Design review of a minibinder against a DUF1330 protein

The target is a DUF1330 domain-containing protein from Phycisphaerales. Its site combines a sheet face rich in aromatic and aliphatic side chains with a loop that offers backbone hydrogen bonds.

Target sequence: MTQSRFELLVGLHVTDQDVYATYRKMMMPILEKYKGSFTYDFAVDQNFTSGAEHPINRLFVITFPDEQGRSQFFNDPDYKQVREKWFNPAVAGATIISSWITT

Starting 93-residue minibinder: DEYNELNGLRLKFPPDSPDGYEFVKIVLIHMPRGNSVDEEEVDKYIKIMKSVKKGEKKRLYVNGYEVIAENKGDYAVVEIRKLTEEEQKKVKQ

All structures and binding effects here are computed rather than measured, and may be mistaken. Each candidate mutates the incumbent, the best binder so far.

The first candidate combines Gly8→Thr and Gly20→Leu. Gly8, in strand 1, pairs backbones with target Asn47, while Gly20, in helix 1, grazes target Phe42. The mutations make for a far worse predicted binder, with no reliable placement on the target. Either position may lack room for a side chain.

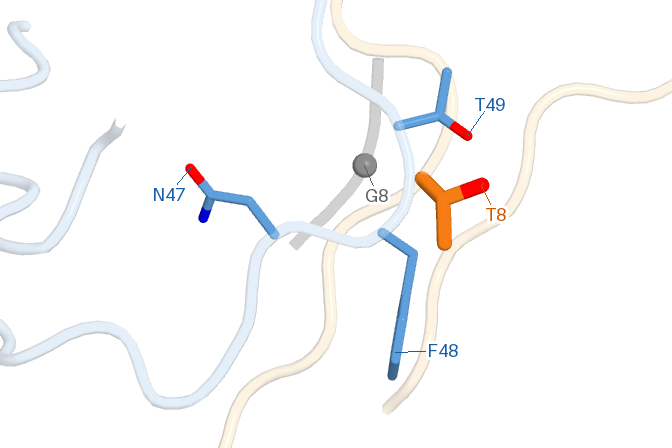
Gly8→Thr beside target Asn47, Phe48 and Thr49, with the old side chain gray, the new one orange and target residues blue. In every panel, a dashed line is a polar contact in that particular model; the description keeps to bonds found in a majority of the models.

Arg10→Tyr changes a strand 1 residue whose backbone bonds to that of target Asp45. For predicted binding, it is severely detrimental. No dependable complex emerges, perhaps because a rigid ring suits this acidic spot less than a flexible, positive side chain.

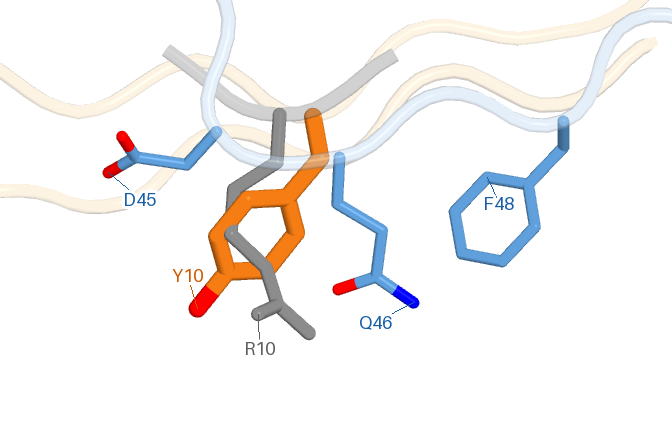
Arg10→Tyr beside target Asp45, Gln46 and Phe48.

Asn7→Thr replaces a strand 1 side chain that hydrogen-bonds to the backbone of target Ser50. The modelled complex shows impaired binding. Thr7 bonds to target Phe48 instead, apparently a poorer way to hold the loop.

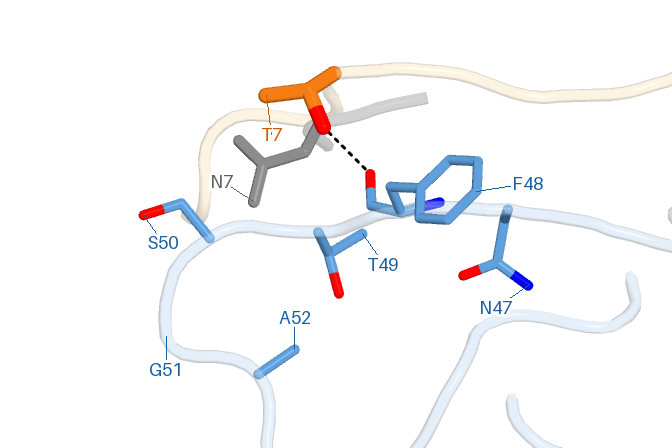
Asn7→Thr with the target loop from Asn47 to Ala52.

Tyr3→Phe alters a loop residue with no lasting contact, and Ile26→Trp a helix 1 residue lying against target Tyr40 and Trp100. Together they are predicted to strongly disfavor complex formation. The binder finds no convincing position; tryptophan may be too bulky beside those rings, though its effect is not isolated.

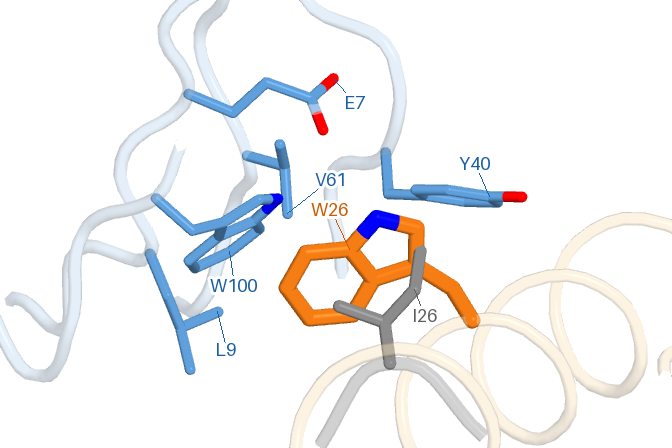
Ile26→Trp among target Leu9, Tyr40, Val61 and Trp100.

Asn7→Gln, Glu22→Leu and Glu79→Gln change residues touching target Ser50, Tyr40 and Phe48, respectively. Swapping them in is expected to leave a much weaker binder. Each keeps its partner, but Gln7 loses the hydrogen bond. The binder also shifts, breaking Arg10's pairing with target Asp45 and Asp19's contact with target Tyr40, losses that plausibly explain the decline.

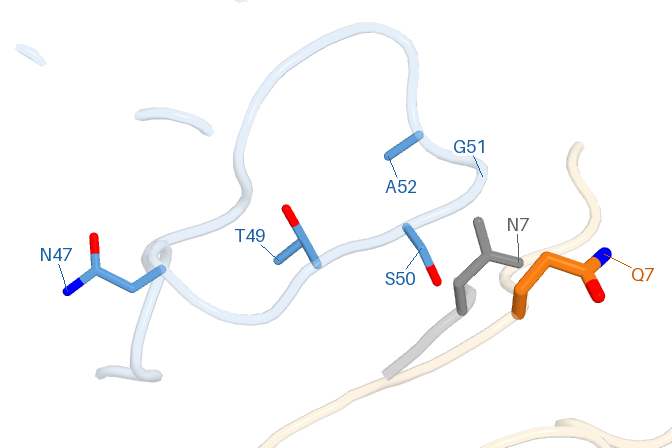
Asn7→Gln near target Thr49, Ser50 and Gly51.

Glu79→Gln now comes alone, at the strand 4 position resting on target Phe48. It makes for a better predicted binder and becomes the incumbent. Gln79 keeps the contact, and a neutral amide probably sits more comfortably against the ring than a carboxylate. The preceding decline therefore seems to involve position 7 or 22.

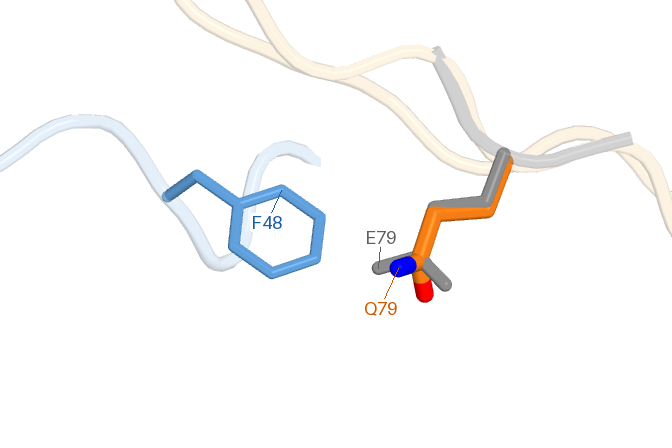
Glu79→Gln beside target Phe48.

Leu9→Val shortens a strand 1 residue that brushes target Leu59 and the loop, while Val77→Ala trims one outside the interface. The pair is detrimental to computed binding. Val9 meets target Val44 and new backbone bonds form, but binder Leu11 leaves target Phe42. These mixed changes do not clearly explain the result.

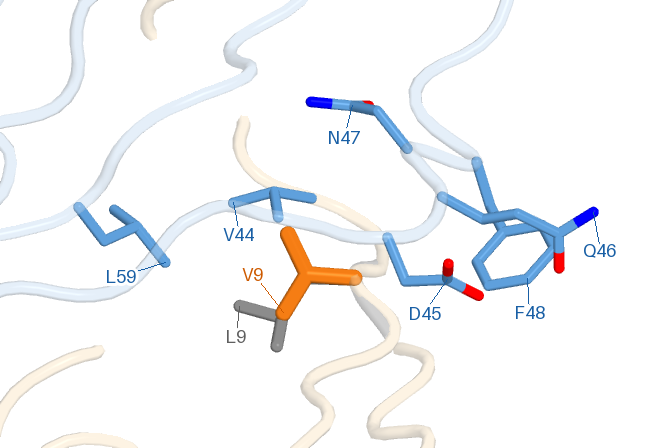
Binder Leu9→Val near target Val44, Phe48 and Leu59.

Gly8→Asn, Asp19→Leu and Pro32→Val come together. Gly8 skims the target loop, Asp19 lies against target Tyr40, and Pro32 against target Ile97. Predicted binding is greatly impaired, and no trustworthy arrangement remains. Both replacements of Gly8 have now fared badly, hinting at a need for glycine, although neither came alone.

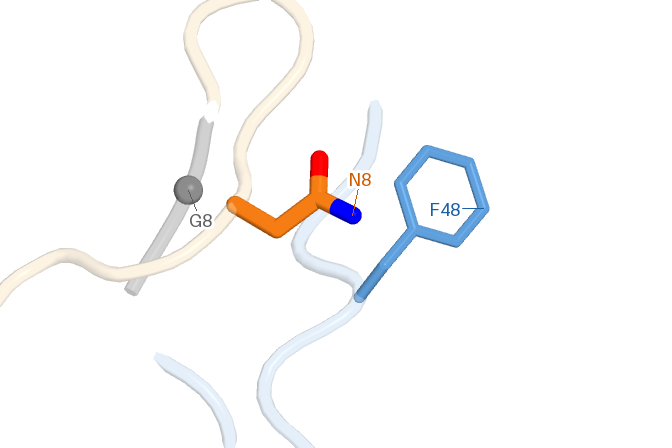
Gly8→Asn beside target Phe48.

Leu6→Asn changes a loop residue touching target Ile97, and Phe13→His a strand 1 residue just reaching target Phe42. In the model, they seem to strongly disfavor complex formation. There is no well-defined docking, possibly because both put polar groups against nonpolar partners.

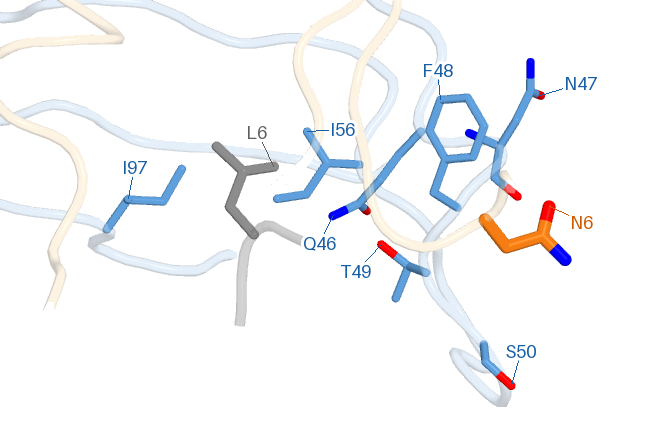
Leu6→Asn, laid onto the earlier design's pose, near target Ser50, Ile56 and Ile97.

Leu6→Ala, Asn7→Val and Leu11→Ala affect contacts with target Ile97, the fringe of the target loop, and target Phe42 and Val44, respectively. They are expected to leave a far weaker binder. It cannot be placed reliably, and shortening both leucines likely removes too much hydrophobic surface.

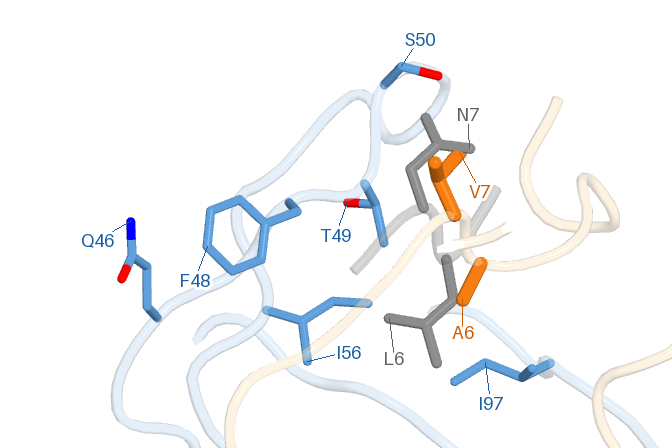
Asn7→Val and Leu6→Ala near target Thr49, Ile56 and Ile97.

Glu5→Leu, Leu6→Ala and Arg10→Gln alter a glancing contact with target Gln46, the contact with target Ile97 and the residue paired with target Asp45. They make for a much worse predicted binder. Gln10 adds hydrogen bonds and binder Lys12 forms a salt bridge with target Asp45, but binder Ala6, Leu11 and Gln79 lose their packing. Polar gains apparently cannot replace those nonpolar contacts.

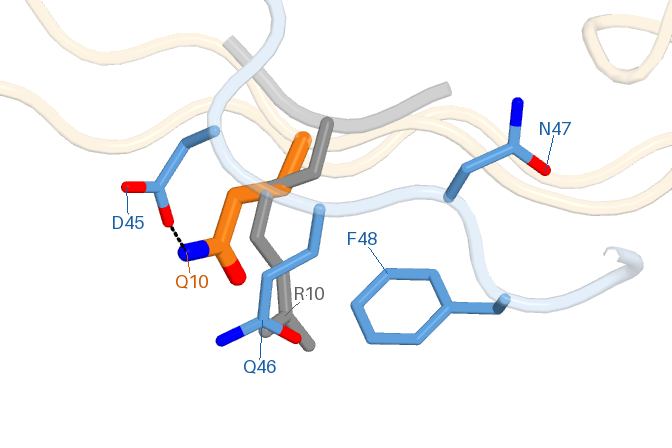
Arg10→Gln beside target Asp45, Gln46 and Phe48.

Asn4→Val changes a loop residue lightly touching target Ala52, His54 and Thr95, and Asp19→Glu lengthens a helix 1 residue on target Tyr40. For predicted binding the pair is beneficial, and both carry forward. The binder shifts: Val4 nestles against target Ala52 and Thr95 and pairs backbones with target Ile96, while Glu19 also reaches target Phe42. Binder Leu6 gains target Ala52 and Ile56, and binder Asn7 pairs with target Ser50. A better seated N-terminal segment is a plausible reason, though neither mutation can claim the credit alone.

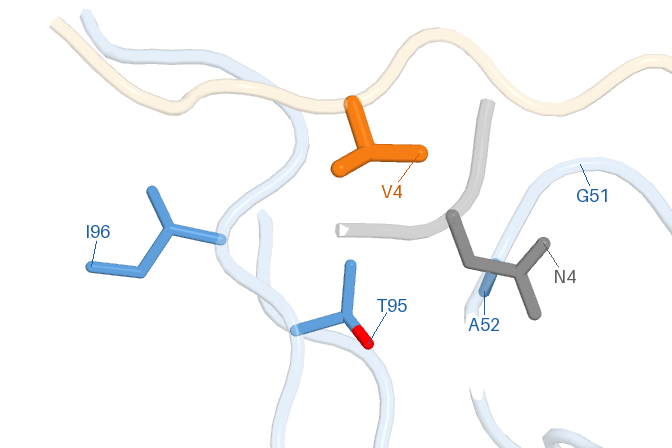
Asn4→Val near target Ala52, Thr95 and Ile96, with the old binder laid onto the new pose.

The next candidate carries Leu9→Val, Glu22→Asp and His30→Lys. Binder Leu9 now rests on target Leu59; in helix 1, Glu22 hydrogen-bonds to target Tyr40, and His30 to target Trp100 and Ser98. The modelled complex shows improved binding, and this becomes the incumbent. All three keep their packing, although the hydrogen bonds to the aromatic residues disappear. Binder Leu6 gains target Ser50 and Gly51, and binder Arg10 bonds to target Thr49, suggesting a closer fit to the loop. Since Leu9→Val also appeared in a losing candidate, its effect may depend on context, or its companions may supply the gain.

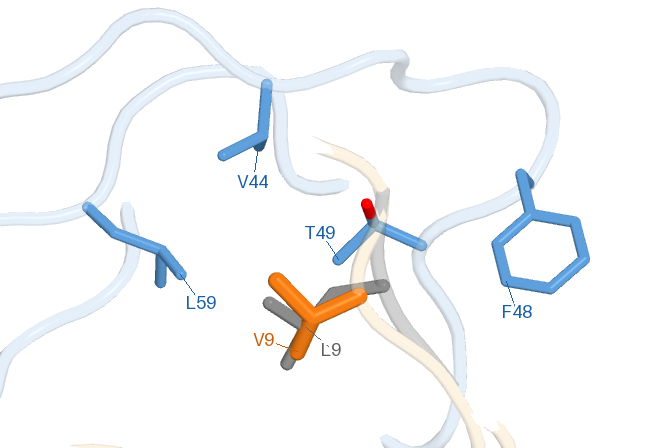
Binder Leu9→Val near target Val44, Phe48, Thr49 and Leu59.

Glu2→Asn and Leu6→Ile both lie in the N-terminal loop. Glu2 grazes target Ile96, while Leu6 fits among target Ser50, Gly51, Ile56 and Ile97. Relative to the incumbent, they are predicted to sharply disfavor binding. Asn2 changes little, but Ile6 retains only target Ile97, and hydrogen bonds to target Thr49 and Ser98 are lost elsewhere. Branching close to the backbone probably fits this recess poorly.

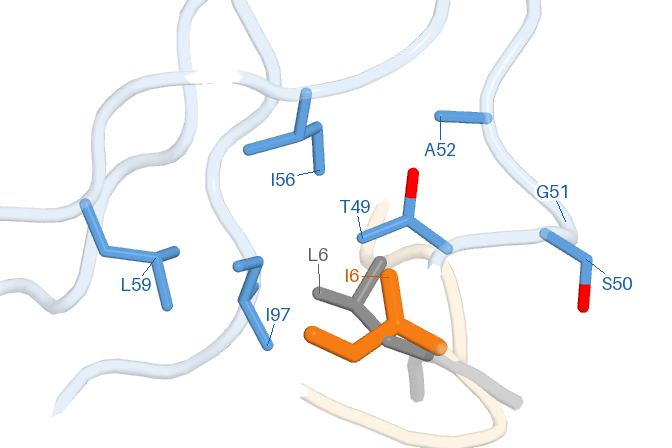
Leu6→Ile among target Ser50, Gly51, Ile56 and Ile97.

Glu5→Pro, Leu6→Ile and Arg33→Pro change loop residues that, respectively, have no stable contact, fill that recess and hydrogen-bond to target Ser98. The expected result is a much weaker binder. Ile6 touches only target Thr49, and Pro33 loses the bond. The prolines may distort the loops, but the repeated loss of packing at position 6 again suggests that leucine's shape matters.

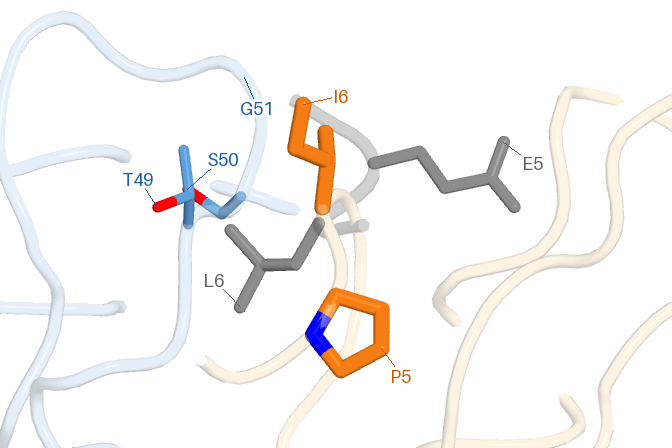
Leu6→Ile and Glu5→Pro near target Thr49, Ser50 and Gly51, with the old binder laid onto the new pose.

Ile26→Val and Val27→Leu alter neighbors in helix 1, the first touching target Tyr40 and Trp100, the second lacking a consistent partner. They make for essentially unchanged predicted binding, so the incumbent stays. Val26 keeps both rings and Leu27 reaches target Leu9, but binder Phe23, Leu6 and Met31 each give up some contact. Gains and losses appear to cancel.

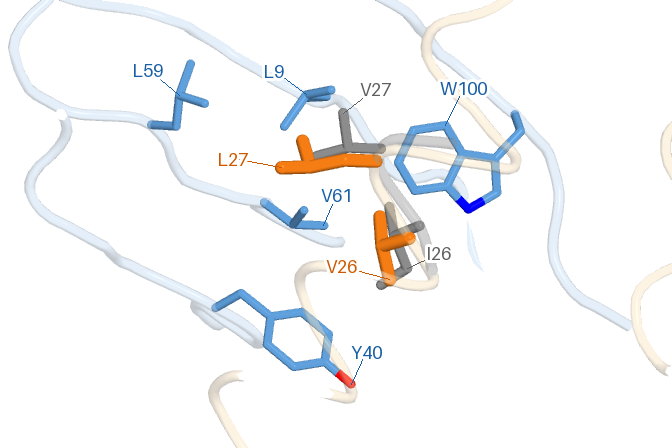
Ile26→Val and Val27→Leu near target Leu9, Tyr40 and Trp100.

The best design carries Asn4→Val, Leu9→Val, Asp19→Glu, Glu22→Asp, His30→Lys and Glu79→Gln, and is predicted to bind far better than the start, with a confidently modelled interface.

Final sequence: DEYVELNGVRLKFPPDSPEGYDFVKIVLIKMPRGNSVDEEEVDKYIKIMKSVKKGEKKRLYVNGYEVIAENKGDYAVVQIRKLTEEEQKKVKQ

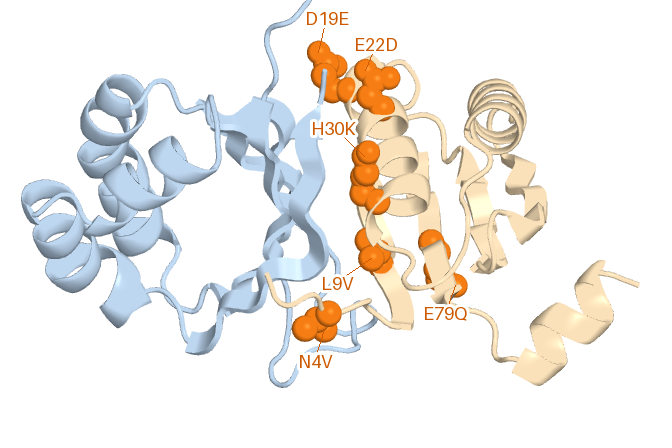
The final complex, with the target pale blue, the binder pale orange and side chains that differ from the start as orange spheres.

The predictions favor a binder that follows the target loop with backbone bonds from positions 7, 8 and 10 and covers the sheet with nonpolar side chains. Binder Phe23, never varied, spans target Leu9, Tyr40, Phe42, Leu59 and Val61, while binder Leu11 and Phe13 cover target Phe42. The preferred binder has leucine at 6 against target Ile56 and Ile97, a modest aliphatic residue at 26 against target Tyr40 and Trp100, and a neutral amide at 79 against target Phe48. Valine at 4 appears to suit target Thr95, though it was only tested jointly.

The predictions argue against threonine at binder position 7 and tyrosine at 10. Less directly, from combined mutations, they warn against replacing Gly8, shrinking or reshaping Leu6, putting tryptophan at 26, and trading hydrophobic packing for extra polar bonds.